The target is aspartate 1-decarboxylase from Thermoproteaceae: MPVLLRAKAHGLVVTGKNLHYEGSLTLGRDIIEAAGFYPLEKVEVYNVTNGARFTTYVIPGRPGEVVLNGAAARLGEVGDVIIVAAYECVANPASHIATIAIFEGNKLKEVRKISLSDMY

The starting binder is a nanobody: QVQLVESGGALVQPGGSLRLSCAASGFTFKFPVERWYRQAPGKEREWVAGIIPKIDKTSYEDSVEGRFTISRDDARNTVYLQMNSLKPEDTAVYYCTKLRLINDGELFEEYWGQGTQVTVSS

A model of the two together, with the target as the first chain:
């Protein structure tokens, strides 16, 4: 079974860092809900500002928050632009739909749904 | 052309206060994040404070939290840094920055001002 993109959030801006905390990514509940993430979900984080890429898991926070916790705090600064992506194993790729949530100033701007047929 | 102009830097005594301003011009888009940085002689540039206007979120470097306040006036396209209880270690050139998202957040541009000098001396 291939691993396909399930959900992706663009345009998130880091609001805080907490080096002395368990490694995770805090995302505001509004962001989690809009992008279709789940608490404790494994995510890939792409720091657009500095090029860093890392894996962590999501924990819920206050609306609009994006906090790099633990080791993740060494991989970005407050104000950095990040992309957050979740993937899943898919038994039926032909019917798979991915969600792309686009943010501006940590507020939802647009949600797109993308299928494999959109690629052809 | 986007231009950022800082002002308000001065020589002050320890314990004093200053208000820095960053006026922005030459644009028709919004900036999702705005920040202040500072650089003391012989040191690396360091982040001081930031604001995300859409969610009214402010953040501060630990050594300035409780003393500095970032704010903005949307009507004037101006960002402020109110600096209270100034210490000699706050002496630096202060820069404002504004960030624009491009291609739905896949890219960005960051704009910088020329800086304004703040000197805190006993």
């Amino acid at each position: 079974m291939p691993v396909l993109l399930r959900a992706k959030a663009h345009g998130l801006v880091v609001t805080g860092k907490n080096l002395h905390y368990e490694g995770s990514l805090t995302l505001g509940r509004d962001i989690i809900e809009a992008a279709g993430f789940y608490p404790l979900e494994k995510v890939e984080v792409y720091n657009v500002t500095n090029g860093a890429r890392f894996t962590t898991y999501v924990i819920p926070g206050r609306p609009g928050e994006v906090v790099l916790n633990g080791a993740a705090a060494r991989l970005g600064e407050v104000g950095d632009v990040i992309i957050v992506a979740a993937y899943e194993c898919v038994a039926n790729p032909a019917s798979h739909i991915a969600t792309i949530a686009i943010f501006e100033g940590n507020k939802l701007k647009e949600v797109r749904k993308i299928s494999l047929s959109d690629m052809y | 052309q986007v231009q950022l102009v800082e002002s308000g830097g001065a020589l002050v005594q320890p314990g004093g206060s200053l208000r820095l301003s960053c006026a922005a011009s030459g644009f028709t888009f919004k900036f999702p994040v705005e920040r202040w940085y500072r650089q003391a002689p012989g040191k690396e540039r360091e982040w001081v404070a930031g604001i995300i206007p859409k969610i009214d979120k402010t953040s501060y470097e630990d050594s300035v939290e409780g003393r500095f306040t970032i704010s903005r006036d949307d009507a004037r396209n101006t960002v402020y840094l109110q600096m209270n209880s100034l210490k000699p270690e706050d002496t630096a050139v202060y820069y404002c920055t504004k960030l624009r998202l491009i291609n739905d957040g896949e890219l960005f541009e960051e704009y910088w001002g020329q800086g304004t000098q703040v000197t805190v001396s006993s």

The site is a patch of strands and adjoining loops. Target V13, V48, V78, V81 and I83 offer nonpolar surface, target G11, G79 and G105 leave backbone accessible, and target H10, D80, E104, K109 and R112 supply polar and charged groups. Numbering is sequential along each chain rather than by an antibody scheme, and residues belong to the binder unless labelled as the target's. All structures and effects on binding here are inferred by computation, not measured.

The first candidate changes L to F at position 99, in CDR3, and is predicted to destabilize the complex relative to the start. L99 rests against target V81, whereas the mutant cannot be placed reliably on the target. The ring may be too bulky for that space.

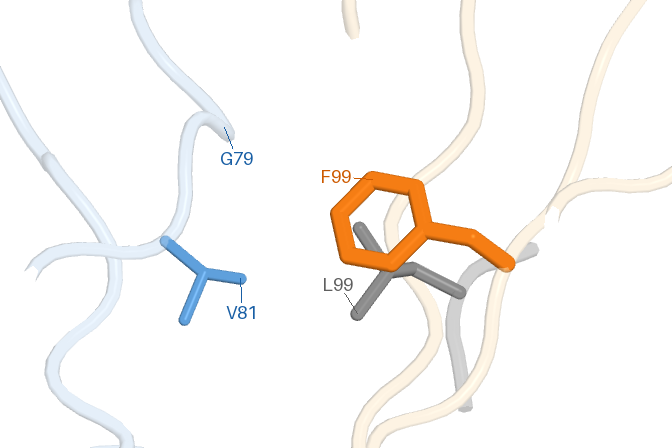
L to F at position 99 is shown near target G79 and V81, with the old side chain gray, the new one orange and target residues blue. Here and below, any dashes link polar atoms that lie close in one sampled model; the text goes by what most predictions agree on, which may be fewer bonds.

Changing P to V at position 32, in CDR1, is predicted to stabilize the complex greatly. Proline touches target E104; valine keeps that contact and also reaches target G105, while D104 gains a salt bridge to target K109. Removing the proline ring may let the loop settle more closely. This candidate becomes the running best.

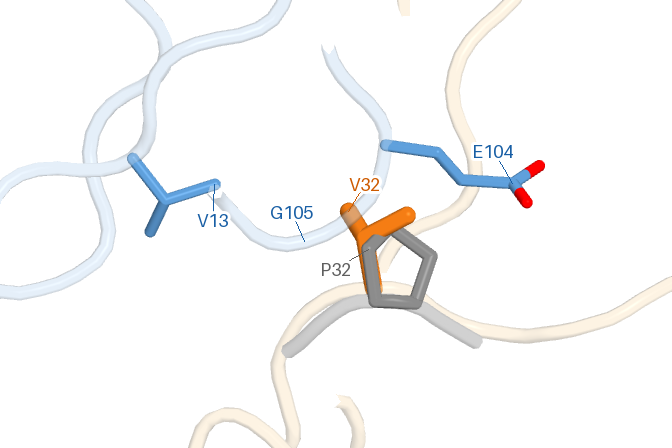
P to V at position 32 is shown with target V13, E104 and G105.

The next candidate combines I to L at position 55 in CDR2 with L to G at position 101 and L to I at position 107 in CDR3, and is predicted to destabilize the complex severely. In the running best, I55 lies against target G64, N106 and K107, L101 covers target G11 and V81, and L107 grazes target V48. No dependable pose emerges for the mutant. Losing the side chain at 101 is the most drastic change, but its effect is not isolated.

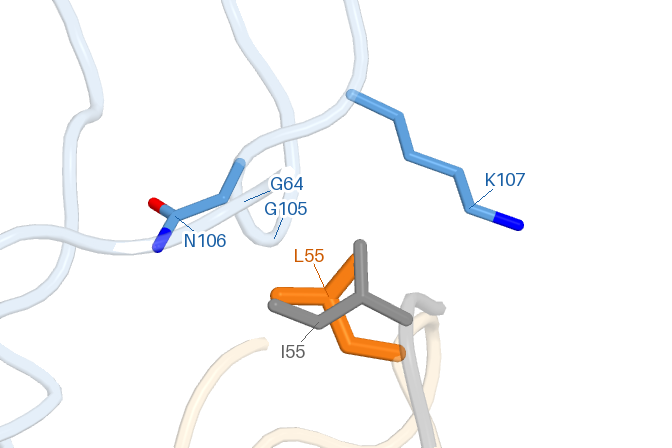
I to L at position 55 is shown with target G64, G105, N106 and K107.

Together, K to N at position 54 in CDR2 and G to F at position 105 in CDR3 are predicted to destabilize the complex. N54 trades a salt bridge with target E104 for a hydrogen bond to its backbone, and K30 takes over the bridge. Where glycine made only glancing contact, F105 bonds through its backbone to target H10 and G11 and leans on target I102, E104 and K109. D104 meanwhile loses target I102 and K109, so the ring may be displacing a better partner.

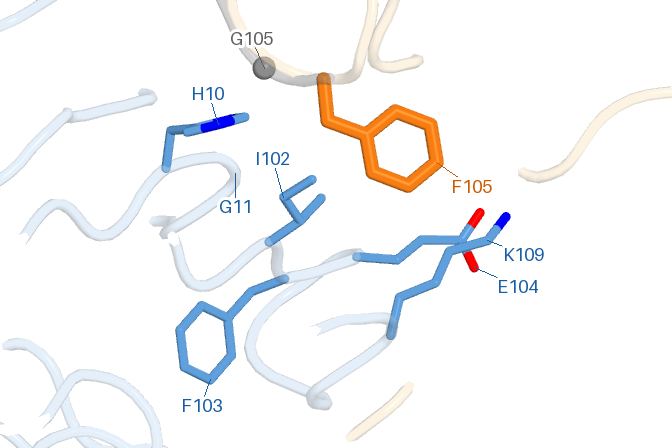
G to F at position 105 is shown with target H10, G11, I102, E104 and K109.

A large destabilization is predicted for R to P at position 35 in CDR1, made with D to T at position 104 and G to L at position 105 in CDR3. R35 normally hydrogen-bonds to the backbone of target V78 and touches target G79, while D104 pairs with target K109 and R112. The candidate removes both charges, adds bulk at 105 and yields no trustworthy pose, so the blame cannot be divided.

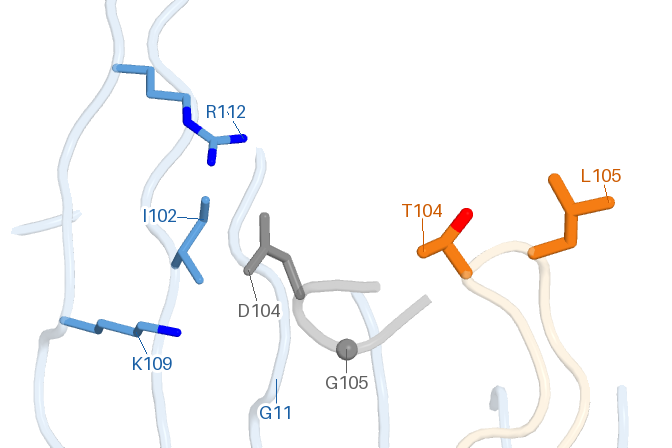
D to T at position 104 and G to L at position 105 are overlaid on the earlier pose, near target G11, I102, K109 and R112.

On its own, R to S at position 35 is predicted to destabilize the complex greatly. There is again no reliable pose, but this time a single mutation is responsible. Serine is probably too short to reach target V78 and G79, and it also lacks arginine's positive charge.

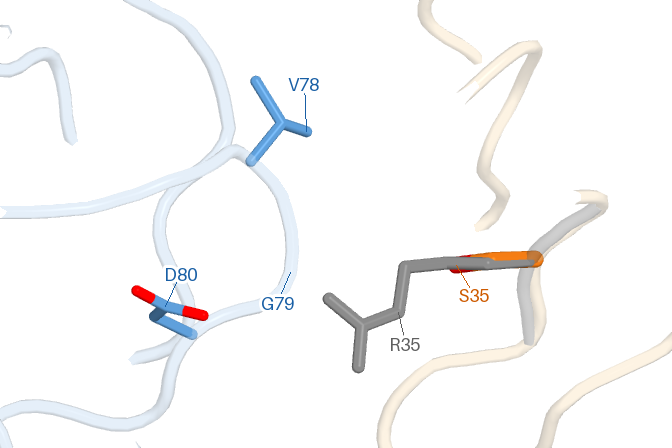
R to S at position 35 is overlaid on the earlier pose, beside target V78, G79 and D80.

Pairing K to T at position 54 with L to G at position 107 is predicted to stabilize the complex. T54 gives up the salt bridge to target E104 and hydrogen-bonds to the backbone of target G105, staying against target G105 and K107. A short hydroxyl side chain plausibly suits this loop, though G107, which only grazes target V48, could help by relaxing CDR3. The gain comes even though R35 slips from its contacts and D104 loses target K109, so contacts explain it only partly. Both mutations are carried forward.

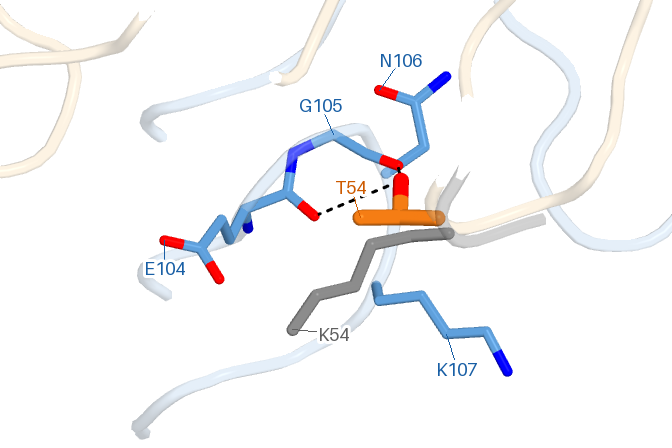
K to T at position 54 is shown with target E104, G105, N106 and K107.

With E to Q at position 106, in CDR3, predicted stability is about the same. Glutamine loses the salt bridge to target K8 and the hydrogen bond to target H10 but still lies against target H10 and I83, and binder G105 gains a backbone hydrogen bond to target G11. The lost bonds are either worth little or compensated, and the running best stands.

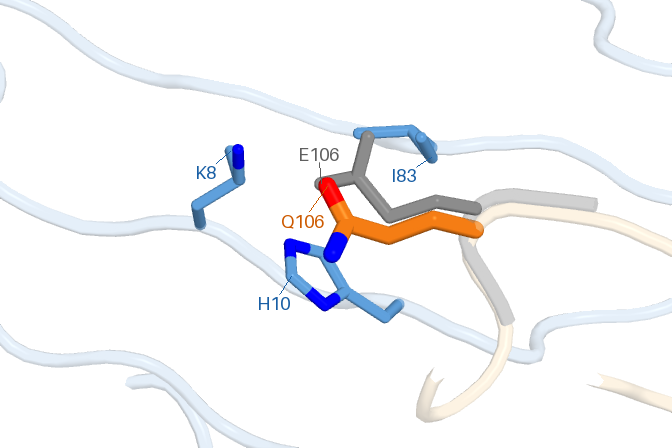
E to Q at position 106 is shown with target K8, H10 and I83.

Combining R to E at position 35 with T to R at position 54 is predicted to destabilize the complex sharply. No convincing pose results. Although R35 only brushes target V78 and G79 in the running best, glutamate there could be repelled by target D80. A long arginine at 54 may also fail to reproduce threonine's bond to target G105.

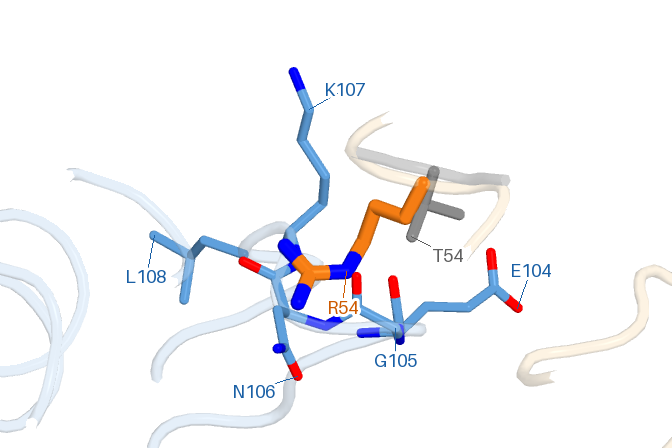
T to R at position 54 is overlaid on the earlier pose, beside target residues E104 through L108.

Reversing a charge, E to R at position 106, leaves predicted stability essentially unchanged. Arginine still touches target H10 but loses the hydrogen bond to it, along with the contacts to target K8 and I83, while R35 regains target V78 and G79. Since glutamine and arginine are both tolerated, the bridge to target K8 looks dispensable. The running best keeps E106.

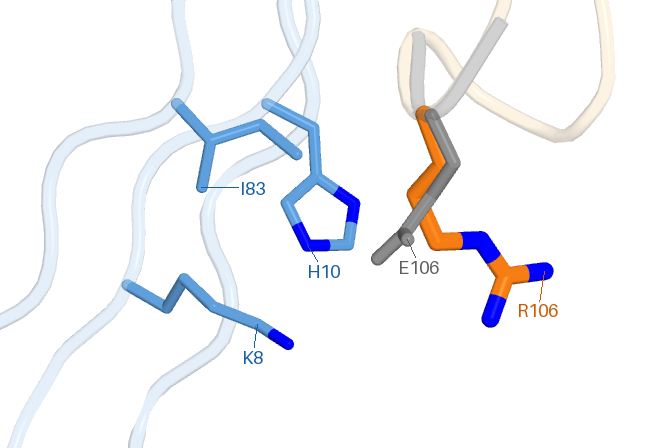
E to R at position 106 is shown with target K8, H10 and I83.

A candidate carrying I to A at position 55, L to I at position 101 and F to Y at position 108 is predicted to destabilize the complex. A55 lets go of target G64, N106 and K107 and merely grazes target T15. In CDR3, I101 keeps target G11 and V81, and Y108 adds target V81 to the existing contacts with target V48 and T49. Lost packing at 55 is the most visible cost, though the other mutations may contribute.

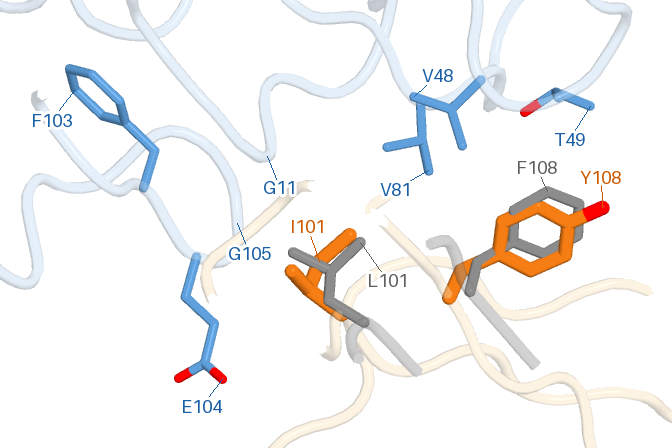
L to I at position 101 and F to Y at position 108 are shown with target G11, V48, T49 and V81.

Strong destabilization is predicted when V to F at position 33 in CDR1 accompanies I to L at position 52 and I to S at position 55 in CDR2. F33 retains target V13 and G79 and adds target V78, and L52 meets target V13, T15 and G105 as isoleucine did. S55 makes no lasting contact. Shrinking 55 again coincides with a loss, but crowding by the ring at 33 is also possible.

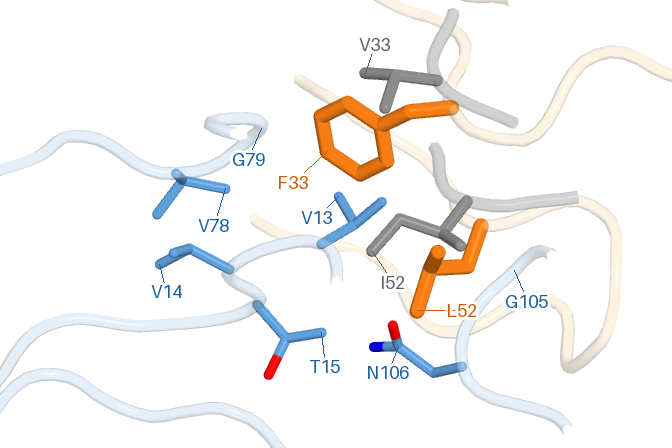
I to L at position 52 and V to F at position 33 are shown with target V13, T15, V78, G79 and G105.

Within CDR3, E to D at position 106, G to S at position 107 and F to V at position 108 are jointly predicted to stabilize the complex. D106 keeps only the hydrogen bond to target H10, S107 still skims target V48, and V108 holds target V48 while exchanging target T49 for V81. R35 recovers target V78 and G79 and adds a salt bridge to target D80, although I55 loses target G64 and K57 loses target T15. Smaller side chains at 106 and 108 may let the binder seat differently. The whole set enters the running best.

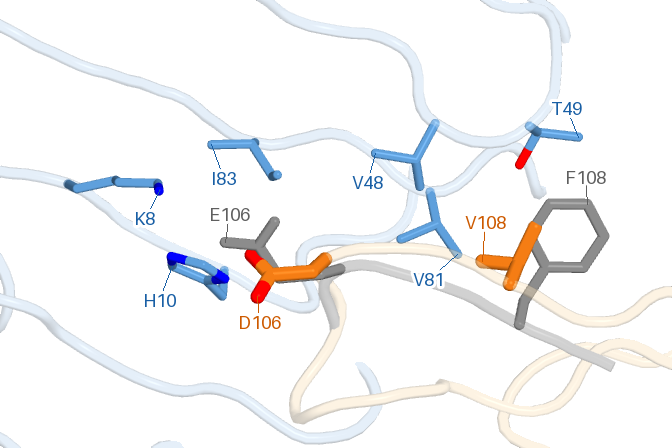
E to D at position 106 and F to V at position 108 are shown with target K8, H10, V48, T49, V81 and I83.

Changing S to I at position 59 in CDR2, L to W at position 101 and S to T at position 107 is predicted to destabilize the complex greatly. I59 makes firmer contact with target V78, and T107 remains marginal. W101 keeps target G11 and E104 but leaves target V81 for F103. V32 also loses target G105, and T54 trades its backbone bond to target K107 for a bond to target E104, suggesting that the indole disturbs neighbouring loops.

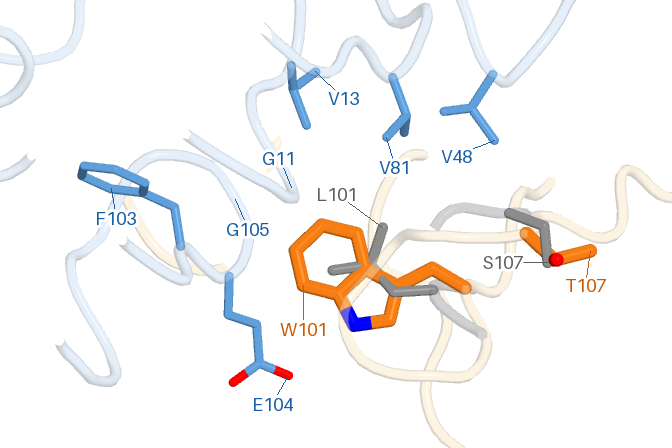
L to W at position 101 and S to T at position 107 are shown with target G11, V48, V81, F103 and E104.

T to S at position 54 is predicted to be about neutral. Serine preserves the hydrogen bonds to target G105 and K107 and loses only the packing against target K107. Threonine's methyl group therefore seems to matter little, and the running best retains T54.

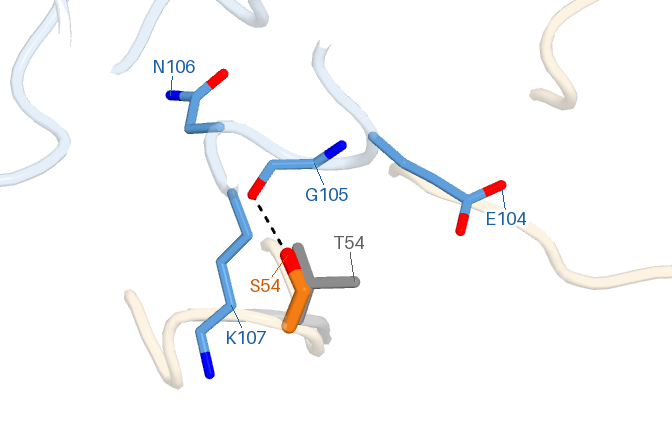
T to S at position 54 is shown with target E104, G105, N106 and K107.

V to D at position 33, R to G at position 35 and L to T at position 101 are together predicted to destabilize the complex severely. D33 loses target G79 and sets a charge against nonpolar target V13. G35 has no persistent contact, and T101 keeps only target V81. Each is a plausible cost, and the loss of arginine echoes the serine mutation at 35.

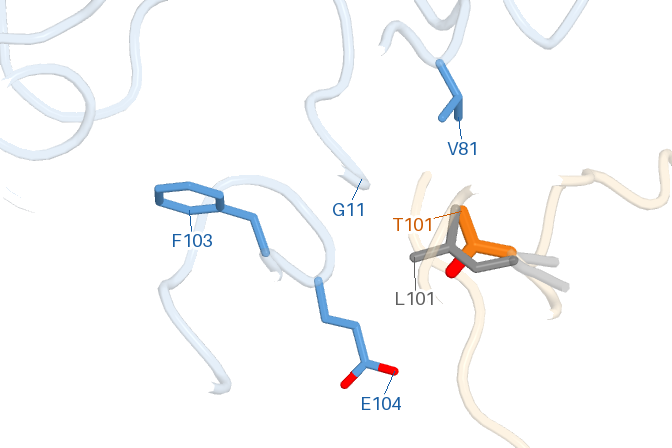
L to T at position 101 is shown with target G11, V81, F103 and E104.

The best design overall differs from the start by carrying V32, T54, D106, S107 and V108, and is predicted to form a far more stable complex, with a confidently modelled interface: QVQLVESGGALVQPGGSLRLSCAASGFTFKFVVERWYRQAPGKEREWVAGIIPTIDKTSYEDSVEGRFTISRDDARNTVYLQMNSLKPEDTAVYYCTKLRLINDGDSVEEYWGQGTQVTVSS

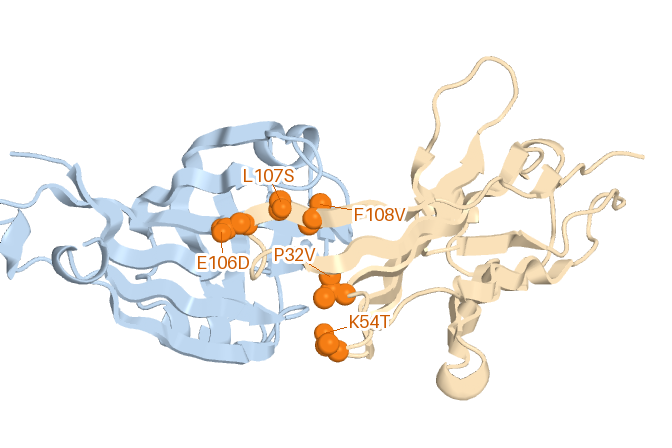
The whole final complex is shown with the target pale blue, the binder pale orange and the side chains that differ from the start as orange spheres.

For this target, the predictions most clearly favor valine over proline at 32, beside target G105, and arginine at 35, facing target V78, G79 and D80; single mutations support both. With less certainty, because the mutations came in groups, they favor medium-sized aliphatic side chains at 33, 52, 101 and 108 over target V13, V48 and V81, isoleucine at 55 against target N106, and aspartate at 104 near target K109 and R112. A small hydroxyl side chain at 54 suits the backbone of target G105, while position 106 tolerates either charge or none. The predictions argue against replacing R35 or putting phenylalanine at 99 and, more tentatively, against shrinking 55 or 101, placing a charge at 33, or adding large rings at 33, 101 or 105.